Q: The target is the Thermofilaceae UPF0147 protein MA03_06815: MAQEMAPQVRTAIEILKQIADDRGVPRNIRRVATEAIEILMDNKMSTGLRAATVISKLDEVSTDPNMPLFARTKIWQVTSLLEQVKD

The starting binder is an antibody Fv: VH: EVQLVESGPALVKPTQTLTLTCSFSGFSPKKSIRFISWIRQPPGKALEWLALIASNPYDEYITYSSSLKTRLTISKDTSKSQVVLTMTNMDPVDTATYYCARIDVTDGSITFGPYLWGRGTLVTVSS VL: QPVLTQPPSASGTPGQRVTISCSGSSSVIELTNISWYQQVPGTAPKLLIYGNGNRPSGVPDRFSGSKSATSASLAISGLQSEDEADYYCAALDFSGGLVTVFGGGTKLTVL

Where do they meet?

A: Mainly on target helices, around Leu69, Thr73, Trp76, Ser80 and Gln84, along with Pro7 and Gln8. All structures and binding effects here are computed, not measured. HC and LC mark the binder's heavy and light chains, each numbered sequentially; unprefixed residues are the target's.

Q: The first trial puts valine in place of HC Phe35, which packs against Thr73 and Trp76, and tyrosine in place of HC Ser55, which grazes Leu69. What happens?

A: The pair is predicted to impair binding greatly, and no reliable pose emerges. Lost packing or crowding by tyrosine could be responsible.

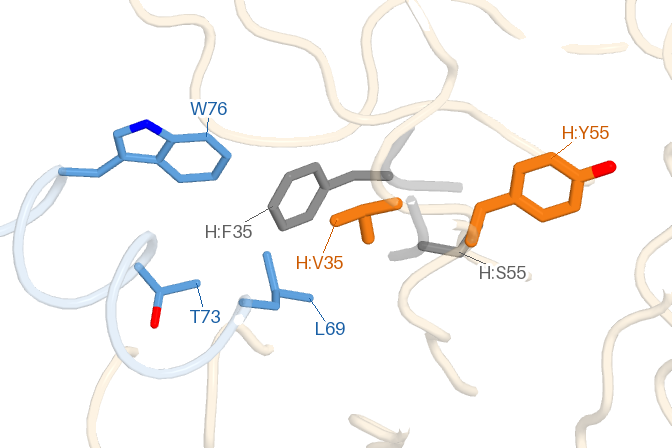
Valine in place of HC Phe35 and tyrosine in place of HC Ser55 near Leu69, Thr73 and Trp76, with old side chains gray, new ones orange and target residues blue. These views use one predicted model apiece and draw its polar contacts as dashes; only those that persist from model to model count as bonds in the text.

Q: What about proline in place of HC Ala54, which hardly reaches Leu69?

A: Predicted binding is about unchanged. Proline and HC Phe35 both pack against Leu69, but HC Asp59 loses its hydrogen bond to that residue's backbone, perhaps cancelling the gain.

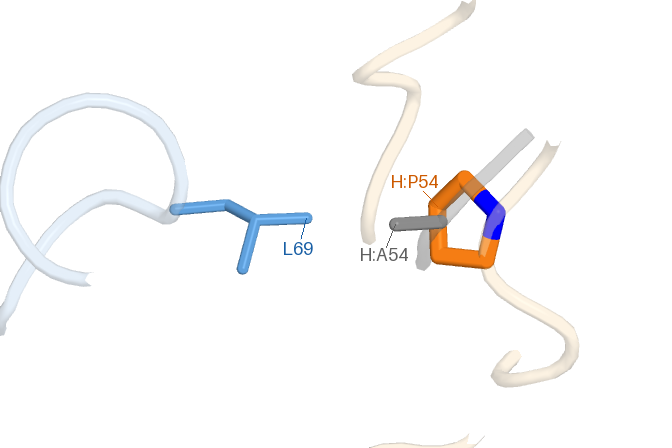
Proline in place of HC Ala54, beside Leu69.

Q: And leucine in place of HC Asn56, which touches Leu69, with isoleucine in place of LC Leu31, which touches Pro7, Gln8 and Leu81?

A: That comes out behind in the prediction. Without a dependable pose, the cause is unclear, and neither substitution can be singled out.

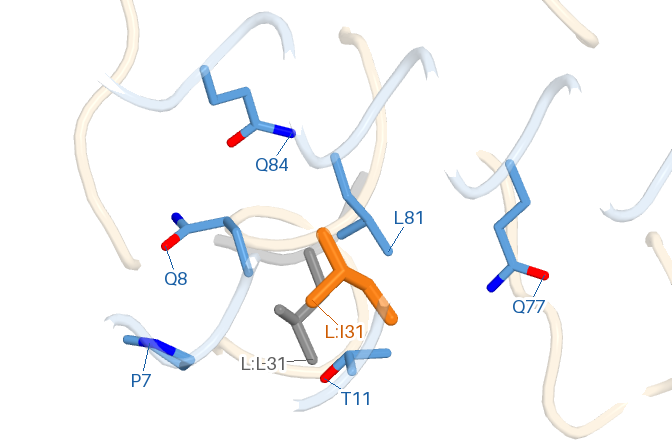
Isoleucine in place of LC Leu31, overlaid on the earlier pose near Pro7, Gln8 and Leu81.

Q: HC Ile33 contacts Leu69 and Arg72, while LC Glu30 touches Pro7 and hydrogen-bonds to Gln8 through its own backbone. What if tryptophan and methionine, respectively, take their places?

A: Together they are predicted to impair binding, and the pose is uncertain. Tryptophan's bulk may fit poorly here, but its effect is not isolated.

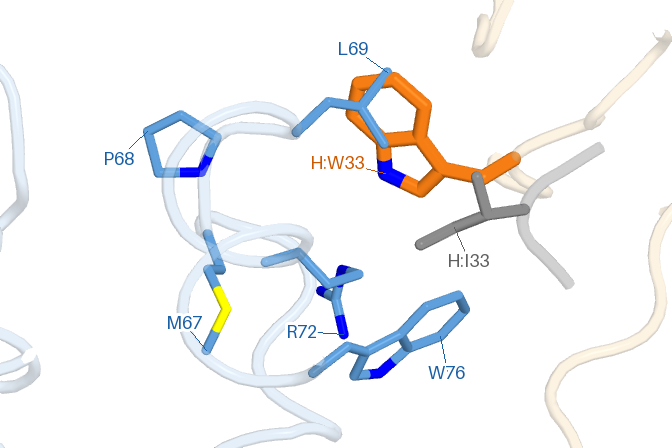
Tryptophan in place of HC Ile33, overlaid on the earlier pose near Leu69, Arg72 and Trp76.

Q: How about serine in place of LC Thr32, which brushes Gln84?

A: It comes out ahead in the prediction and becomes the template, the best design so far, on which further trials build. Serine still only brushes Gln84, and LC Phe94 loses contact with Trp76, so the contacts don't explain the gain.

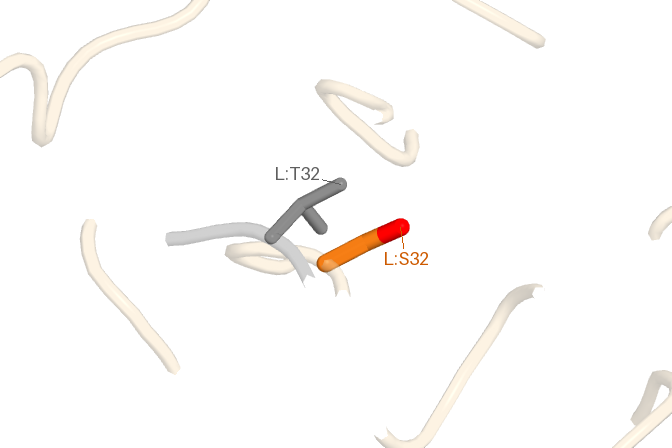
Serine in place of LC Thr32, with no target residue close enough to draw.

Q: What of histidine in place of HC Phe35, now against Trp76, plus arginine in place of HC Asp59, which touches Leu69 and bonds to its backbone?

A: The prediction puts this far behind, with no trustworthy pose. Arginine cannot accept aspartate's hydrogen bond, and histidine makes a hydrophobic contact more polar; either might matter.

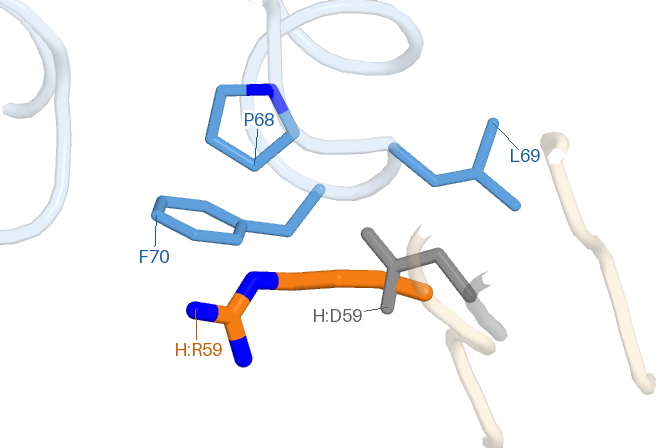
Arginine in place of HC Asp59, overlaid on the earlier pose near Pro68, Leu69 and Phe70.

Q: And leucine in place of both HC Ile33, now touching Leu69 and Trp76, and HC Phe35, touching Trp76?

A: This is predicted to improve binding, and both join the template. The leucines keep those contacts, and LC Leu98 also reaches Trp76. Together they may let the chains fit more closely around its ring.

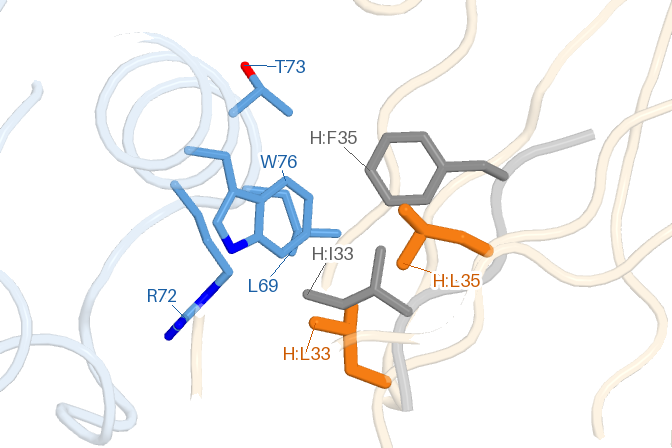
Leucines in place of HC Ile33 and HC Phe35, near Leu69, Arg72, Thr73 and Trp76.

Q: Suppose phenylalanine goes in place of HC Leu35, against Trp76, and aspartate in place of HC Glu60, which skims Leu69?

A: The variant comes out far behind in the prediction and cannot be placed reliably. The restored ring might crowd Trp76 in this template, though the trial doesn't separate the substitutions.

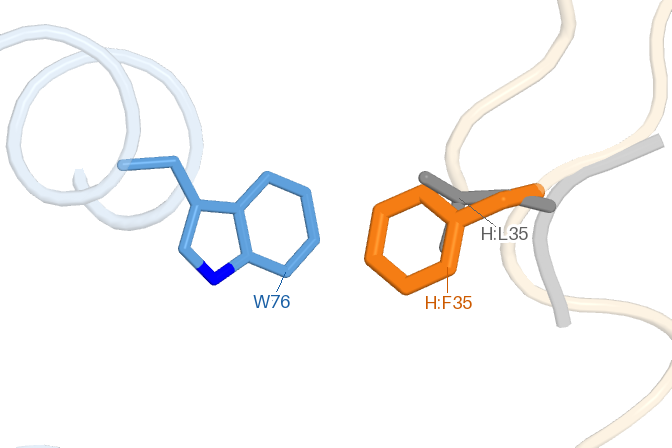
Phenylalanine in place of HC Leu35, overlaid on the earlier pose beside Trp76.

Q: What about tryptophan in place of HC Leu33, on Leu69 and Trp76, with leucine in place of LC Glu30, on Pro7 and Gln8?

A: They come out about level in the prediction, so the template stays. Tryptophan meets Arg72 and Trp76, leucine keeps Pro7, and LC Phe94 gains Leu81. Losing the Gln8 hydrogen bond and LC Leu98's contact with Trp76 may offset that.

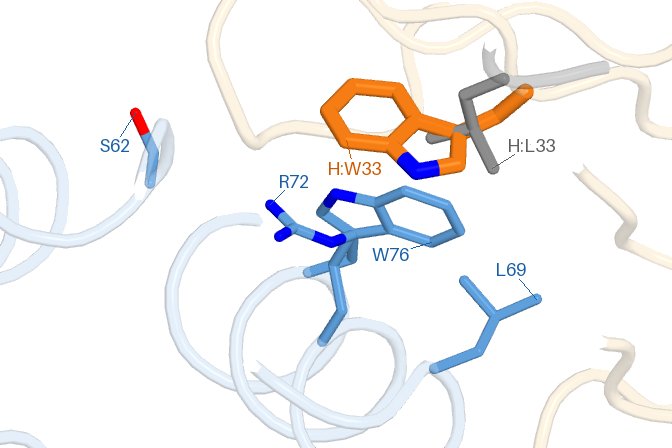
Tryptophan in place of HC Leu33, near Leu69, Arg72 and Trp76.

Q: And isoleucine in place of HC Leu35 with phenylalanine in place of HC Ile110, where both old residues rest on Trp76?

A: Predicted binding hardly moves, and neither is kept. Both retain Trp76, and phenylalanine adds the target's Leu58, Asp59, Ser62, Ile75 and Thr79. HC Thr111 also hydrogen-bonds to Glu83, and HC Phe112 meets Trp76. Why this wider interface brings no advantage is unclear.

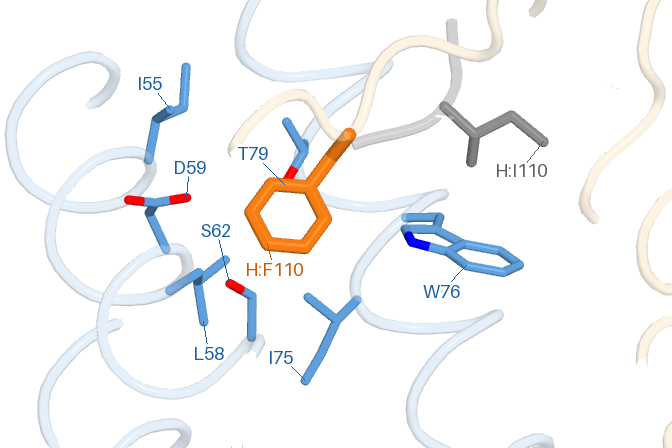
Phenylalanine in place of HC Ile110, near Leu58, Ile75, Trp76 and Thr79.

Q: What does glutamate do in place of both HC Asp107, which grazes the target's Asp59, and HC Ile110, on Trp76?

A: It is predicted to impair binding severely, leaving no credible pose. Negative charge on a hydrophobic contact, near an acidic target residue, is a plausible cause.

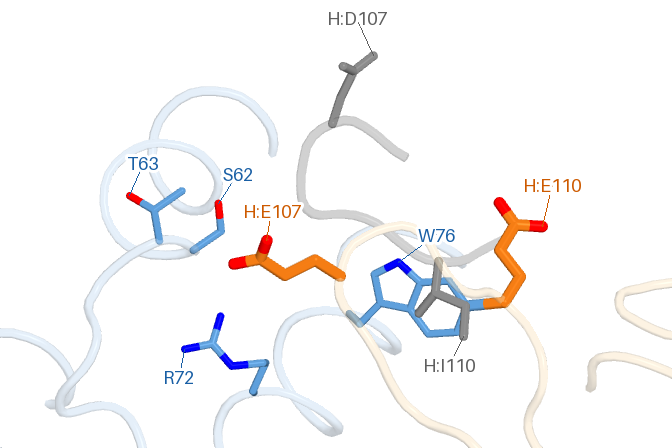
Glutamates in place of HC Asp107 and HC Ile110, near Ser62, Arg72 and Trp76.

Q: LC Asn33 hydrogen-bonds to Ser80 and Gln84, and LC Asn52 just reaches Gln84. What about aspartate in place of each?

A: In the prediction, that falls far behind, with the pose unresolved. Aspartate's side chain cannot donate asparagine's hydrogen bonds, and two new charges may be costly to bury.

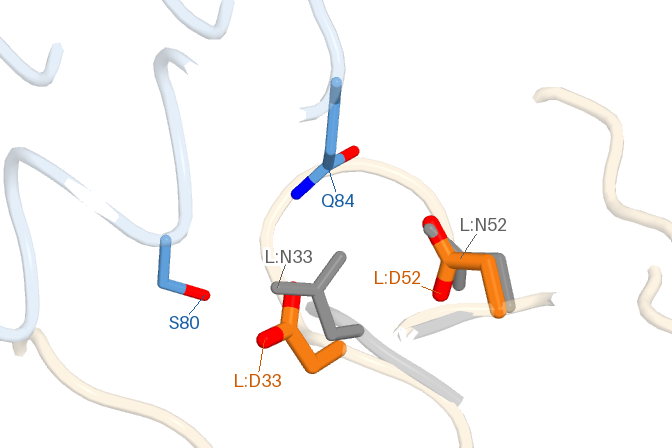
Aspartates in place of LC Asn33 and LC Asn52, overlaid on the earlier pose near Ser80 and Gln84.

Q: And glutamine in place of HC Ser55 with tryptophan in place of HC Glu60, both at the fringe of Leu69?

A: The prediction is essentially unchanged. Both still make only glancing contact, which suggests these side chains lie mostly outside the interface.

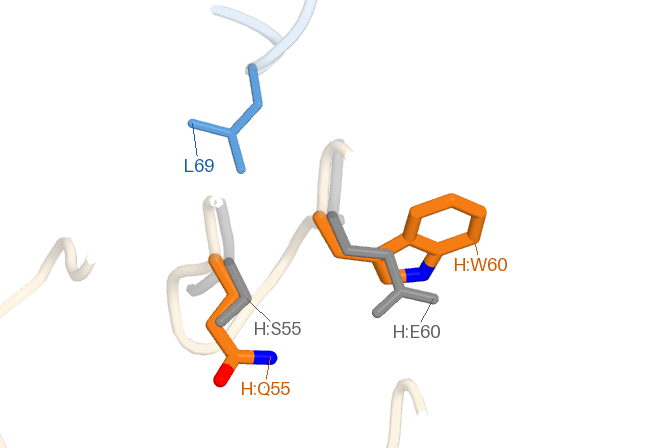
Glutamine in place of HC Ser55 and tryptophan in place of HC Glu60, near Leu69.

Q: How does phenylalanine fare in place of LC Leu31, which lies against Pro7, Gln8 and Leu81?

A: It is predicted to impair binding. The ring keeps Pro7 and Leu81 but loses Gln8, so leucine's shape probably suits this patch better.

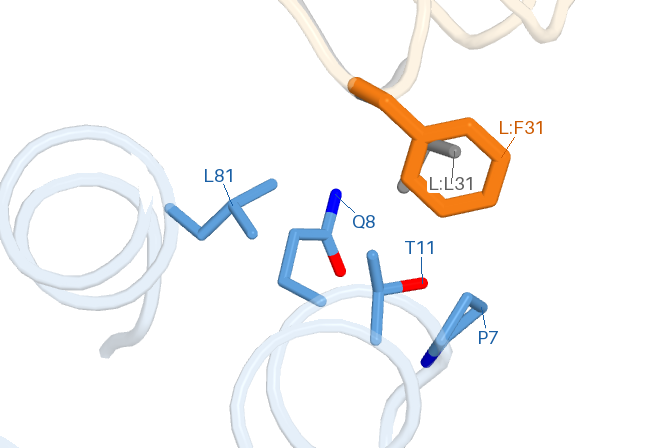
Phenylalanine in place of LC Leu31, near Pro7, Gln8 and Leu81.

Q: What about isoleucine in place of HC Ala54, with its faint Leu69 contact?

A: It roughly ties with the template in the prediction. Isoleucine packs against Leu69 and Trp76, but as with proline, extra contact here seems to add little.

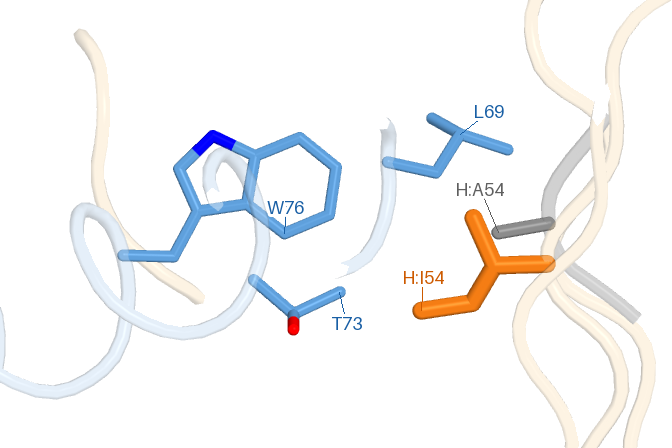
Isoleucine in place of HC Ala54, near Leu69, Thr73 and Trp76.

Q: And leucine in place of LC Asn33, the hydrogen-bond partner of Ser80 and Gln84?

A: Predicted binding holds about steady, and asparagine stays. Leucine packs against both residues without those bonds. This hints that the aspartate pair suffers from charge, or from the change at LC Asn52, more than from lost bonds.

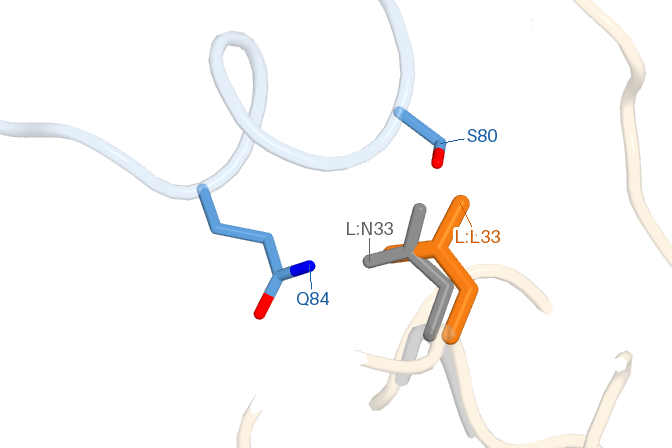
Leucine in place of LC Asn33, beside Ser80 and Gln84.

Q: What follows from aspartate in place of HC Glu60, skimming Leu69, and phenylalanine in place of HC Pro114, which has no consistent target contact?

A: The pair comes out ahead in the prediction and enters the template. Neither gains contacts, but HC Phe112 now packs against Trp76 and Ser80, while LC Glu30 loses its Gln8 bond. The loop carrying HC Phe112 may settle differently, though neither substitution alone can be credited.

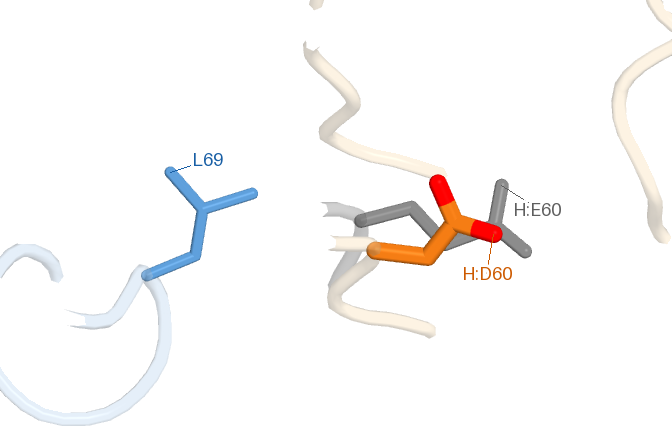
Aspartate in place of HC Glu60, near Leu69.

Q: Which design is best overall?

A: That one, which is far ahead of the start in the prediction. It carries LC Ser32, HC Leu33, HC Leu35, HC Asp60 and HC Phe114: VH: EVQLVESGPALVKPTQTLTLTCSFSGFSPKKSLRLISWIRQPPGKALEWLALIASNPYDDYITYSSSLKTRLTISKDTSKSQVVLTMTNMDPVDTATYYCARIDVTDGSITFGFYLWGRGTLVTVSS VL: QPVLTQPPSASGTPGQRVTISCSGSSSVIELSNISWYQQVPGTAPKLLIYGNGNRPSGVPDRFSGSKSATSASLAISGLQSEDEADYYCAALDFSGGLVTVFGGGTKLTVL

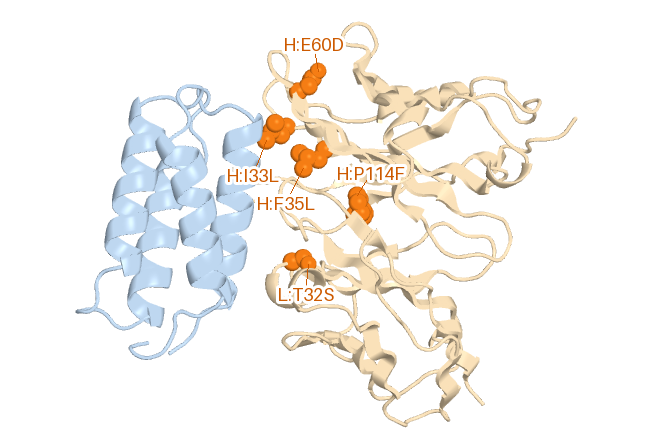
The final complex, with the target pale blue, the binder pale orange and side chains that differ from the start as orange spheres.

Q: What does this target want from a binder?

A: The predictions favor hydrophobic side chains around Trp76: HC Leu33, HC Leu35, HC Val105, HC Ile110, HC Phe112 and LC Leu98, with a backbone hydrogen bond from HC Gly108. Aromatic HC Tyr61 covers Leu69, Phe70 and Thr73, while LC Leu31 fits Pro7, Gln8 and Leu81. Hydrogen bonds link HC Asp59 to Leu69's backbone, LC Lys67 to Gln84, and LC Asn33 to Ser80, though leucine serves about as well there.

They disfavor phenylalanine in place of LC Leu31. Paired substitutions also argue, less directly, against new negative charge near Trp76 or Gln84, reversing HC Asp59's charge, and straying from leucine or isoleucine at HC position 35. Extra contacts alone do not ensure better predicted binding.